Q: How does a binder grip a site where exposed strand backbone and nonpolar side chains lie among both acidic and basic groups? The target is the immunity protein CdiI from Burkholderiales, and the binder is a 94-residue minibinder.

Target sequence: MKLTPEAAIEVCERAAKRGLLVSRIEGGIWRNPGFEARIDCIWDGAEPPLDAKAAHENNLIAIEFIRSEFPEHDTFIITMLPITGRA

Starting binder: NRLRELRERYYRKMDLVRRIAVRLARSNRSRREIERAVRRMDRALERVFRRGDDNSERVERELDNISRDLFRSLGIHNIDVSISGNSVYFRRIQ

Structure prediction before any mutation:
Amino acid sequence: MKLTPEAAIEVCERAAKRGLLVSRIEGGIWRNPGFEARIDCIWDGAEPPLDAKAAHENNLIAIEFIRSEFPEHDTFIITMLPITGRA
Amino acid sequence: NRLRELRERYYRKMDLVRRIAVRLARSNRSRREIERAVRRMDRALERVFRRGDDNSERVERELDNISRDLFRSLGIHNIDVSISGNSVYFRRIQ
Repeated sequence: MKLTPEAAIEVCERAAKRGLLVSRIEGGIWRNPGFEARIDCIWDGAEPPLDAKAAHENNLIAIEFIRSEFPEHDTFIITMLPITGRA
Repeated sequence: NRLRELRERYYRKMDLVRRIAVRLARSNRSRREIERAVRRMDRALERVFRRGDDNSERVERELDNISRDLFRSLGIHNIDVSISGNSVYFRRIQ
């Protein structure tokens, strides 16, 4: 699911209180009718299990990554995992 | 080591190809079908990297072919995949 920066940030902000950890962000440039995925726009988060505080801190770093990549990279795919580690 | 760095970048690009292909295929392919296709891709990558070819154009052309074969094997016919530099391009075709 490809997200705008604003939507991606909102997803990351809401993740921790839903018991979710942002584990990976893959970004790039929307080039209608396609997507240019960039290997220099990949972020890997912490590994579960984590407590809620550590997961929240991880997800704030994910937000900072998205903000630092915009406007050069404007489209993001976010992968989330339960903070307990099993999907 | 420049050759090792190039291989790591190629693996990163192919990981992007794999992840997007699997994400697209999950709606209409079984887990077993997807795993089989991914294993075929992995074997093809191993053959390319075993040769030790340092010509980036030849390697990228082979990776393009491997990527297209993965997409076709998963029934994804409306997306063209190409690999260049730091990018993997996924382009919808009509």

A: The starting design pairs its second strand with the target's backbone from Pro33 to Ile39, and lays its first helix across target Arg24, Glu26 and Ile39. All structures and binding outcomes here are computed, and none is measured. Each mutant is built from the current lead and compared with it, beginning with this design.

Q: What does leucine in place of the binder's Val88 do?

A: It underperforms in silico. Val88, on the second strand, shares a backbone hydrogen bond with target Ala37, and the mutant has no reliable bound arrangement. Leucine offers the same backbone groups, so its greater length or weaker preference for strands may be responsible.

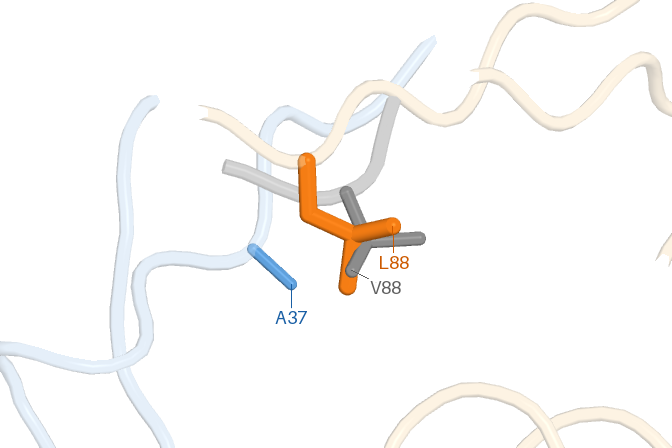
Leucine in place of Val88, overlaid on the earlier pose near target Ala37, with the old side chain gray, the new one orange and the target blue. Here and below, any dashes link polar atoms that lie close in one sampled model; a bond that most other predictions lack is treated as absent in the text.

Q: And phenylalanine in place of Tyr89, next door?

A: Computed binding goes up, and this mutant becomes the current lead. Both rings rest against target Glu36, so that contact needs no hydroxyl. The contacts do not reveal why removing it helps.

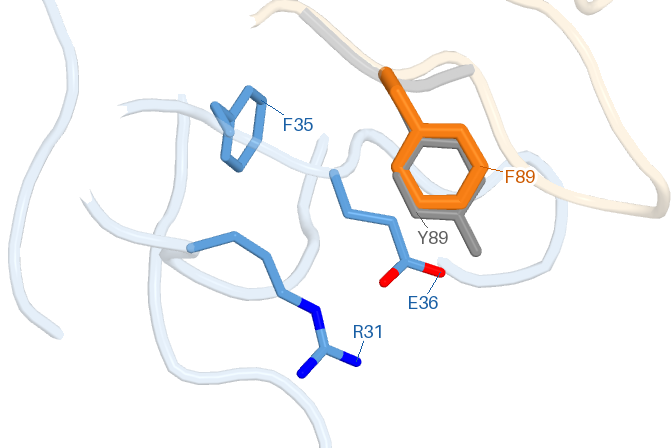
Phenylalanine in place of Tyr89, with target Arg31, Phe35 and Glu36.

Q: What about isoleucine in place of Ser87?

A: It is predicted to impair binding severely. This second-strand serine lies against target Glu36 and hydrogen-bonds to both Glu36 and Arg38. With isoleucine, the binder cannot be placed with confidence. A bulky hydrocarbon probably crowds these charged neighbours while giving them no polar partner.

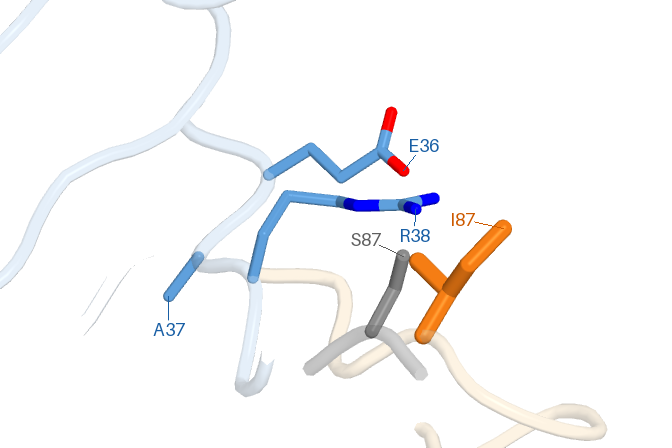
Isoleucine in place of Ser87, overlaid on the earlier pose beside target Glu36, Ala37 and Arg38.

Q: How does leucine in place of Phe90 fare?

A: Computed binding drops sharply. Phe90 extends the strand pairing through a backbone hydrogen bond to target Phe35 and also sits against target Ala37. The mutant yields no dependable complex, suggesting that leucine cannot cover the surface as a broad, flat ring does.

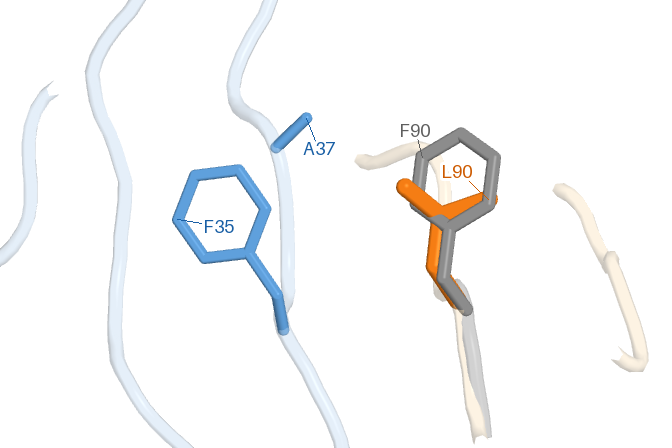
Leucine in place of Phe90, with target Phe35 and Ala37.

Q: On the first helix, what happens with leucine in place of Asp15?

A: The mutant underperforms badly in silico. Asp15 forms a salt bridge with target Arg24, although it also lies near the negative charge of target Glu26. Leucine removes the charge, and the docking becomes uncertain. The attraction apparently matters more than the repulsion.

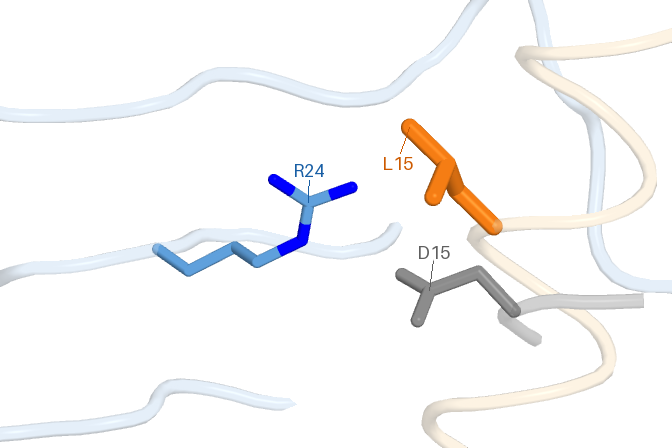
Leucine in place of Asp15, with target Arg24.

Q: What does leucine in place of Val88 do with Phe89 present?

A: Predicted binding falls steeply. Valine still makes its backbone bond to target Ala37, whereas leucine again leaves the binder without a trustworthy position. Changing the neighbouring ring evidently does not help accommodate it.

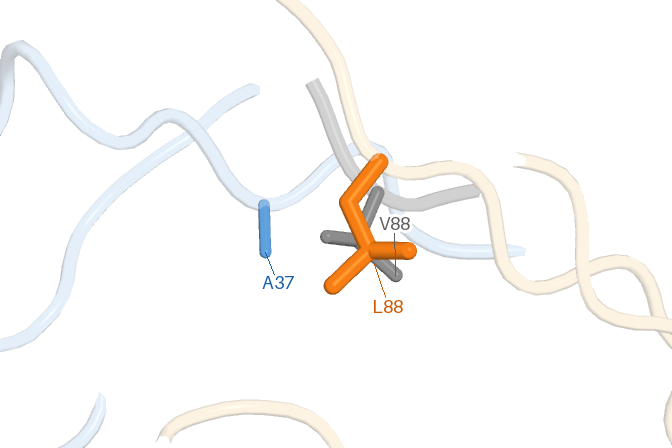
Leucine in place of Val88, superimposed on the earlier pose near target Ala37.

Q: And isoleucine in place of Phe90?

A: It is predicted to impair binding greatly. Phenylalanine's backbone bond to target Phe35 and contact with Ala37 give way to an unresolved interface. Isoleucine is nonpolar and suits strands, so together with the leucine result this points to a need for the ring's size or shape.

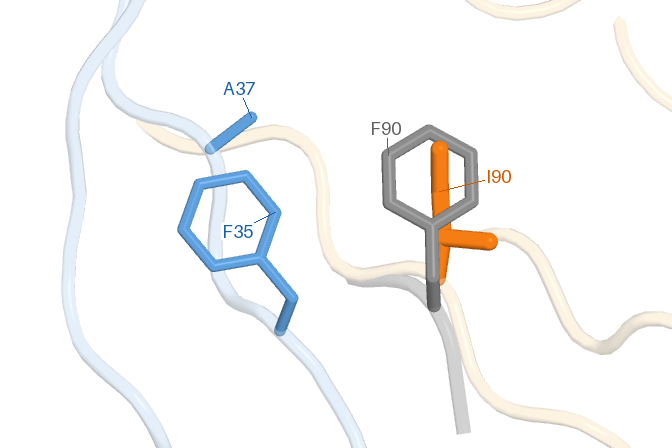
Isoleucine in place of Phe90, with target Phe35 and Ala37.

Q: What comes of glutamate in place of Asp80?

A: Computed binding goes down. Asp80, on the binder's first strand, has no persistent contact with the target, yet adding a methylene while keeping the charge makes the complex uncertain. The contacts do not explain this.

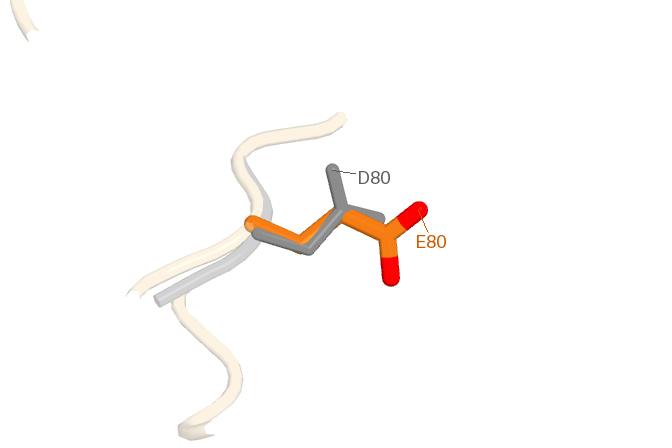
Glutamate in place of Asp80, with no target residue near enough to draw.

Q: How about phenylalanine in place of Leu16?

A: It underperforms by a wide margin in silico. Leu16 reaches from the first helix to nestle among target Glu26, Ala37 and Ile39. No convincing bound structure emerges with phenylalanine, whose rigid ring may be too large for that space.

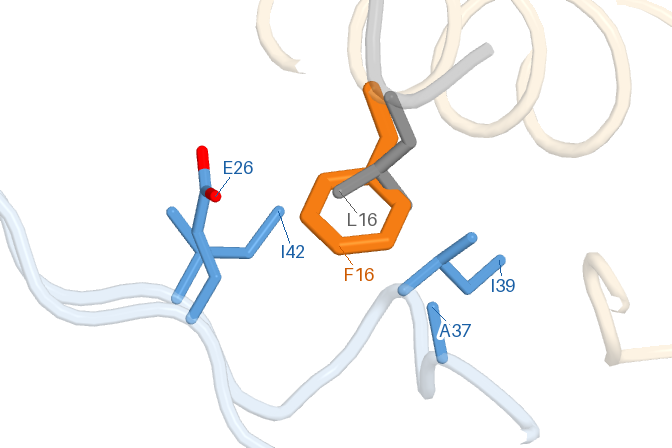
Phenylalanine in place of Leu16, with target Glu26, Ala37, Ile39 and Ile42.

Q: What does alanine in place of Val88 do?

A: Computed binding goes far down. The backbone pairing with target Ala37 can no longer be assigned, because the binder's placement is unreliable. Since both a smaller and a larger side chain lose, valine probably supplies the appropriate volume, with beta branching that steadies the strand.

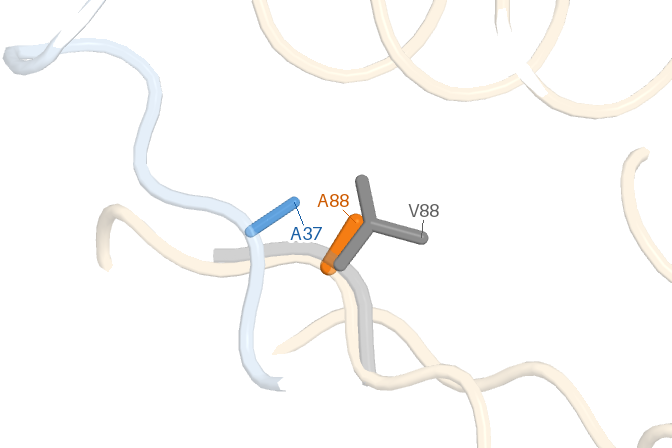
Alanine in place of Val88, with target Ala37.

Q: And asparagine in place of Lys13?

A: This mutant strongly outperforms the current lead in silico and replaces it, carrying Phe89 along. Lys13, on the first helix, leans on target Ile39, while the shorter, neutral asparagine only grazes it. Shedding a positive charge from an arginine-rich helix might help, but the reduced contact does not itself account for the gain.

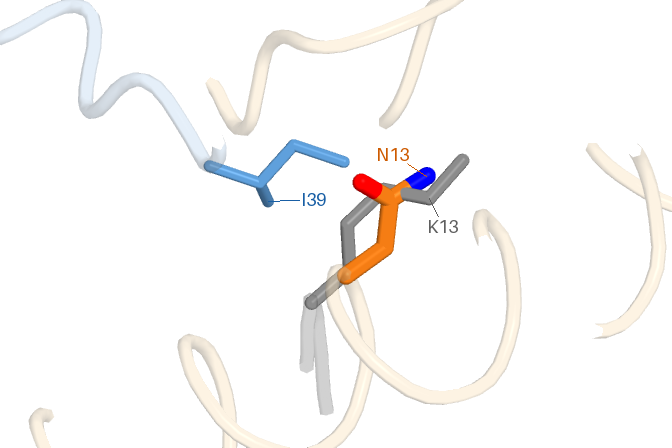
Asparagine in place of Lys13, with target Ile39.

Q: What about glutamine in place of Arg91?

A: Computed binding is essentially unchanged, so Arg91 stays. This second-strand arginine brushes target Pro33 and Gly34. Glutamine does likewise and adds a faint contact with target Arg31. Such marginal contacts seem to depend little on charge.

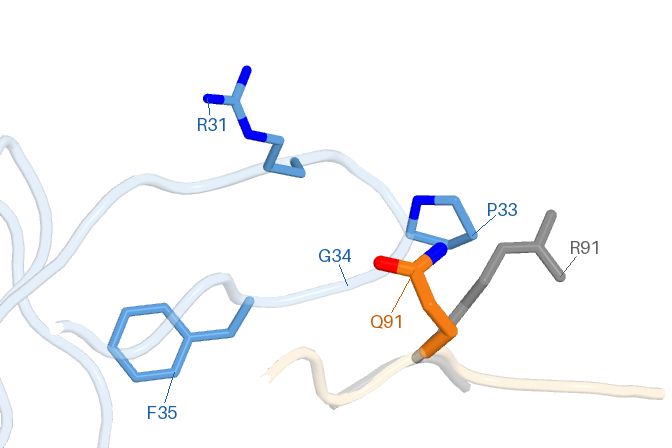
Glutamine in place of Arg91, with target Arg31, Pro33, Gly34 and Phe35.

Q: What happens with tyrosine in place of Phe89, restoring the starting residue?

A: The two are about level in silico, and the current lead keeps phenylalanine. Tyrosine retains the contact with target Glu36 and adds a hydrogen bond to it, perhaps merely replacing bonds to water. Phenylalanine's earlier advantage does not show in this background.

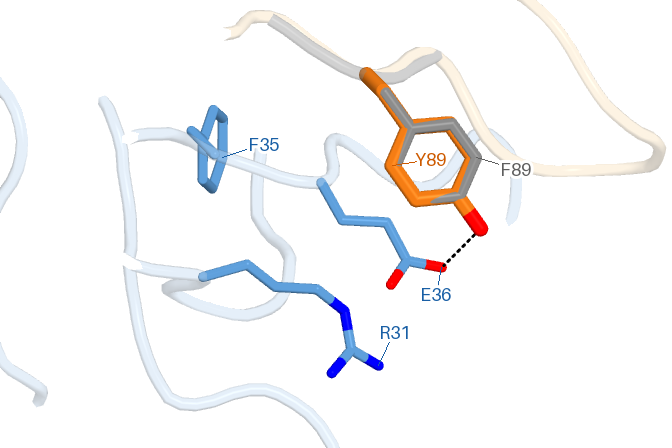
Tyrosine in place of Phe89, with target Arg31, Phe35 and Glu36.

Q: And glutamate in place of Arg50?

A: Predicted binding holds steady, and the mutation is not kept. Neither residue makes lasting contact with the target from this spot on the second helix, which probably explains why even a charge reversal is tolerated.

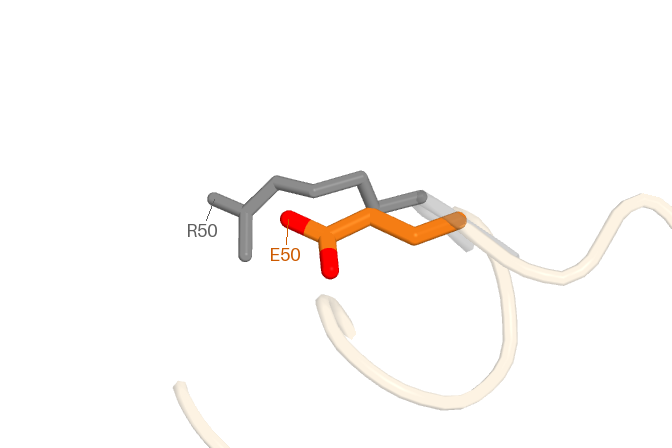
Glutamate in place of Arg50, with no target residue close enough to show.

Q: How does leucine in place of Val88 fare alongside both Asn13 and Phe89?

A: It underperforms heavily in silico. Once more, a complex with valine bonded to the backbone of target Ala37 gives way to a doubtful one. Recurring across these backgrounds, the penalty looks like a property of the position itself.

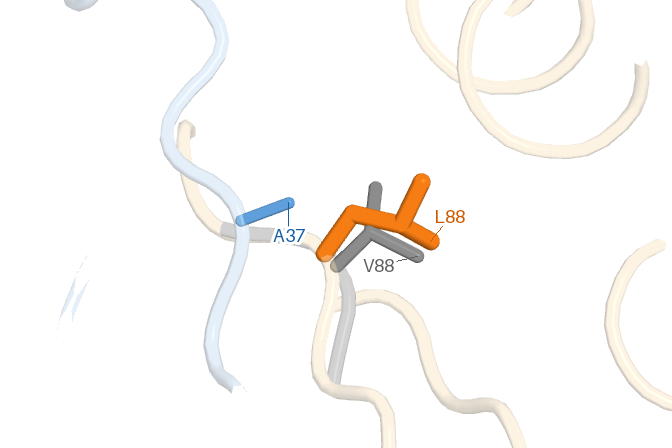
Leucine in place of Val88, with target Ala37.

Q: What does arginine in place of Asn86 do?

A: It makes little difference to computed binding, so Asn86 remains. In the loop before the second strand, either residue lies against target Ile39 and shares a backbone hydrogen bond with it. That bond needs no side-chain atoms, and the loop apparently has room for arginine.

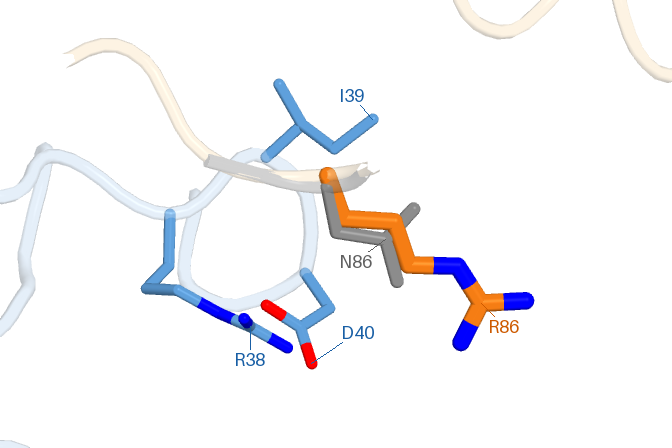
Arginine in place of Asn86, with target Arg38, Ile39 and Asp40.

Q: What about methionine in place of Ile20?

A: It is predicted to improve binding greatly, and joins Asn13 and Phe89 in the current lead. From the first helix, Ile20 just skims target Ile77, whereas methionine lightly reaches target Lys2, Phe35 and Ile77. Nearby, binder Arg23 gains a salt bridge with target Glu26 and loses a hydrogen bond to the backbone of target Ile78. The longer, flexible side chain may let the helix settle more favorably, though its own contacts remain slight.

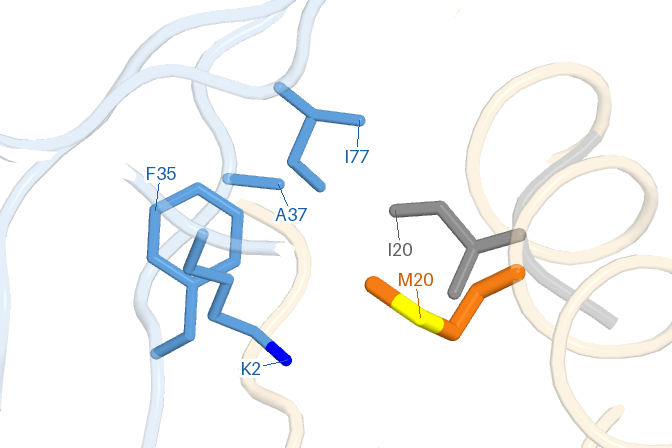
Methionine in place of Ile20, with target Lys2, Phe35, Ala37 and Ile77.

Q: And lysine in place of Asn13, with Met20 present?

A: Computed binding stays about the same, and Asn13 is retained. Lysine restores fuller contact with target Ile39, and binder Arg19 gains a salt bridge with target Glu26. Asparagine's large earlier benefit therefore seems to depend on the surrounding sequence.

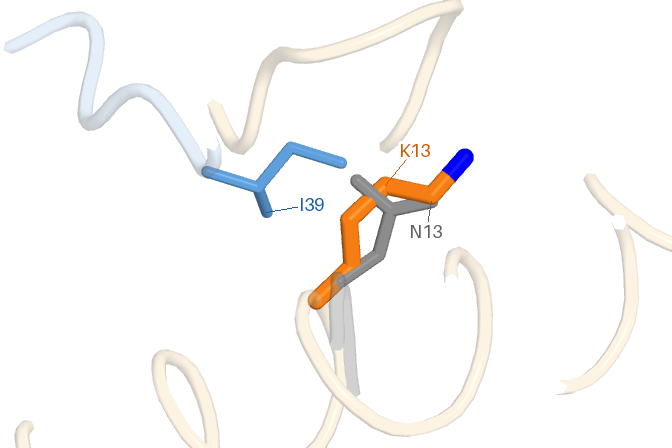
Lysine in place of Asn13, with target Ile39.

Q: Which design comes out best overall?

A: The one with asparagine in place of Lys13, methionine in place of Ile20 and phenylalanine in place of Tyr89. It far outperforms the start in silico, and its interface is predicted with confidence.

Final binder: NRLRELRERYYRNMDLVRRMAVRLARSNRSRREIERAVRRMDRALERVFRRGDDNSERVERELDNISRDLFRSLGIHNIDVSISGNSVFFRRIQ

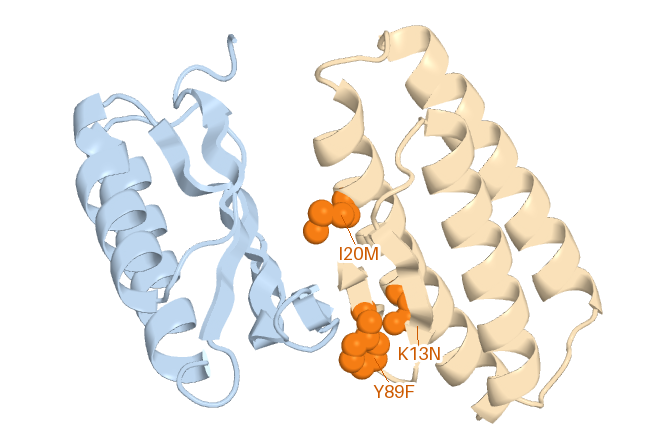
The whole final complex, with the target pale blue, the binder pale orange and the side chains that differ from the start as orange spheres.

Q: So what does this target want from a binder?

A: The predictions favor backbone pairing from binder positions 86, 88, 90 and 92 to target Ile39, Ala37, Phe35 and Pro33. Along that stretch they favor a small hydrogen-bonding serine at 87, a compact, branched valine at 88 and an aromatic ring at 90. On the helix, they favor an acid at 15 facing target Arg24, leucine at 16 and flexible methionine at 20, with Arg23 meeting target Glu26 and with Arg9 and Arg12 against target Ile39.

Binder Asn13 and Phe89 each help in one background and are neutral in another, while positions 50, 86 and 91 tolerate the replacements tried. The predictions argue against hydrocarbon side chains at 15 or 87, phenylalanine at 16, leucine or alanine at 88, aliphatic substitutes at 90 and, for unclear reasons, glutamate at 80.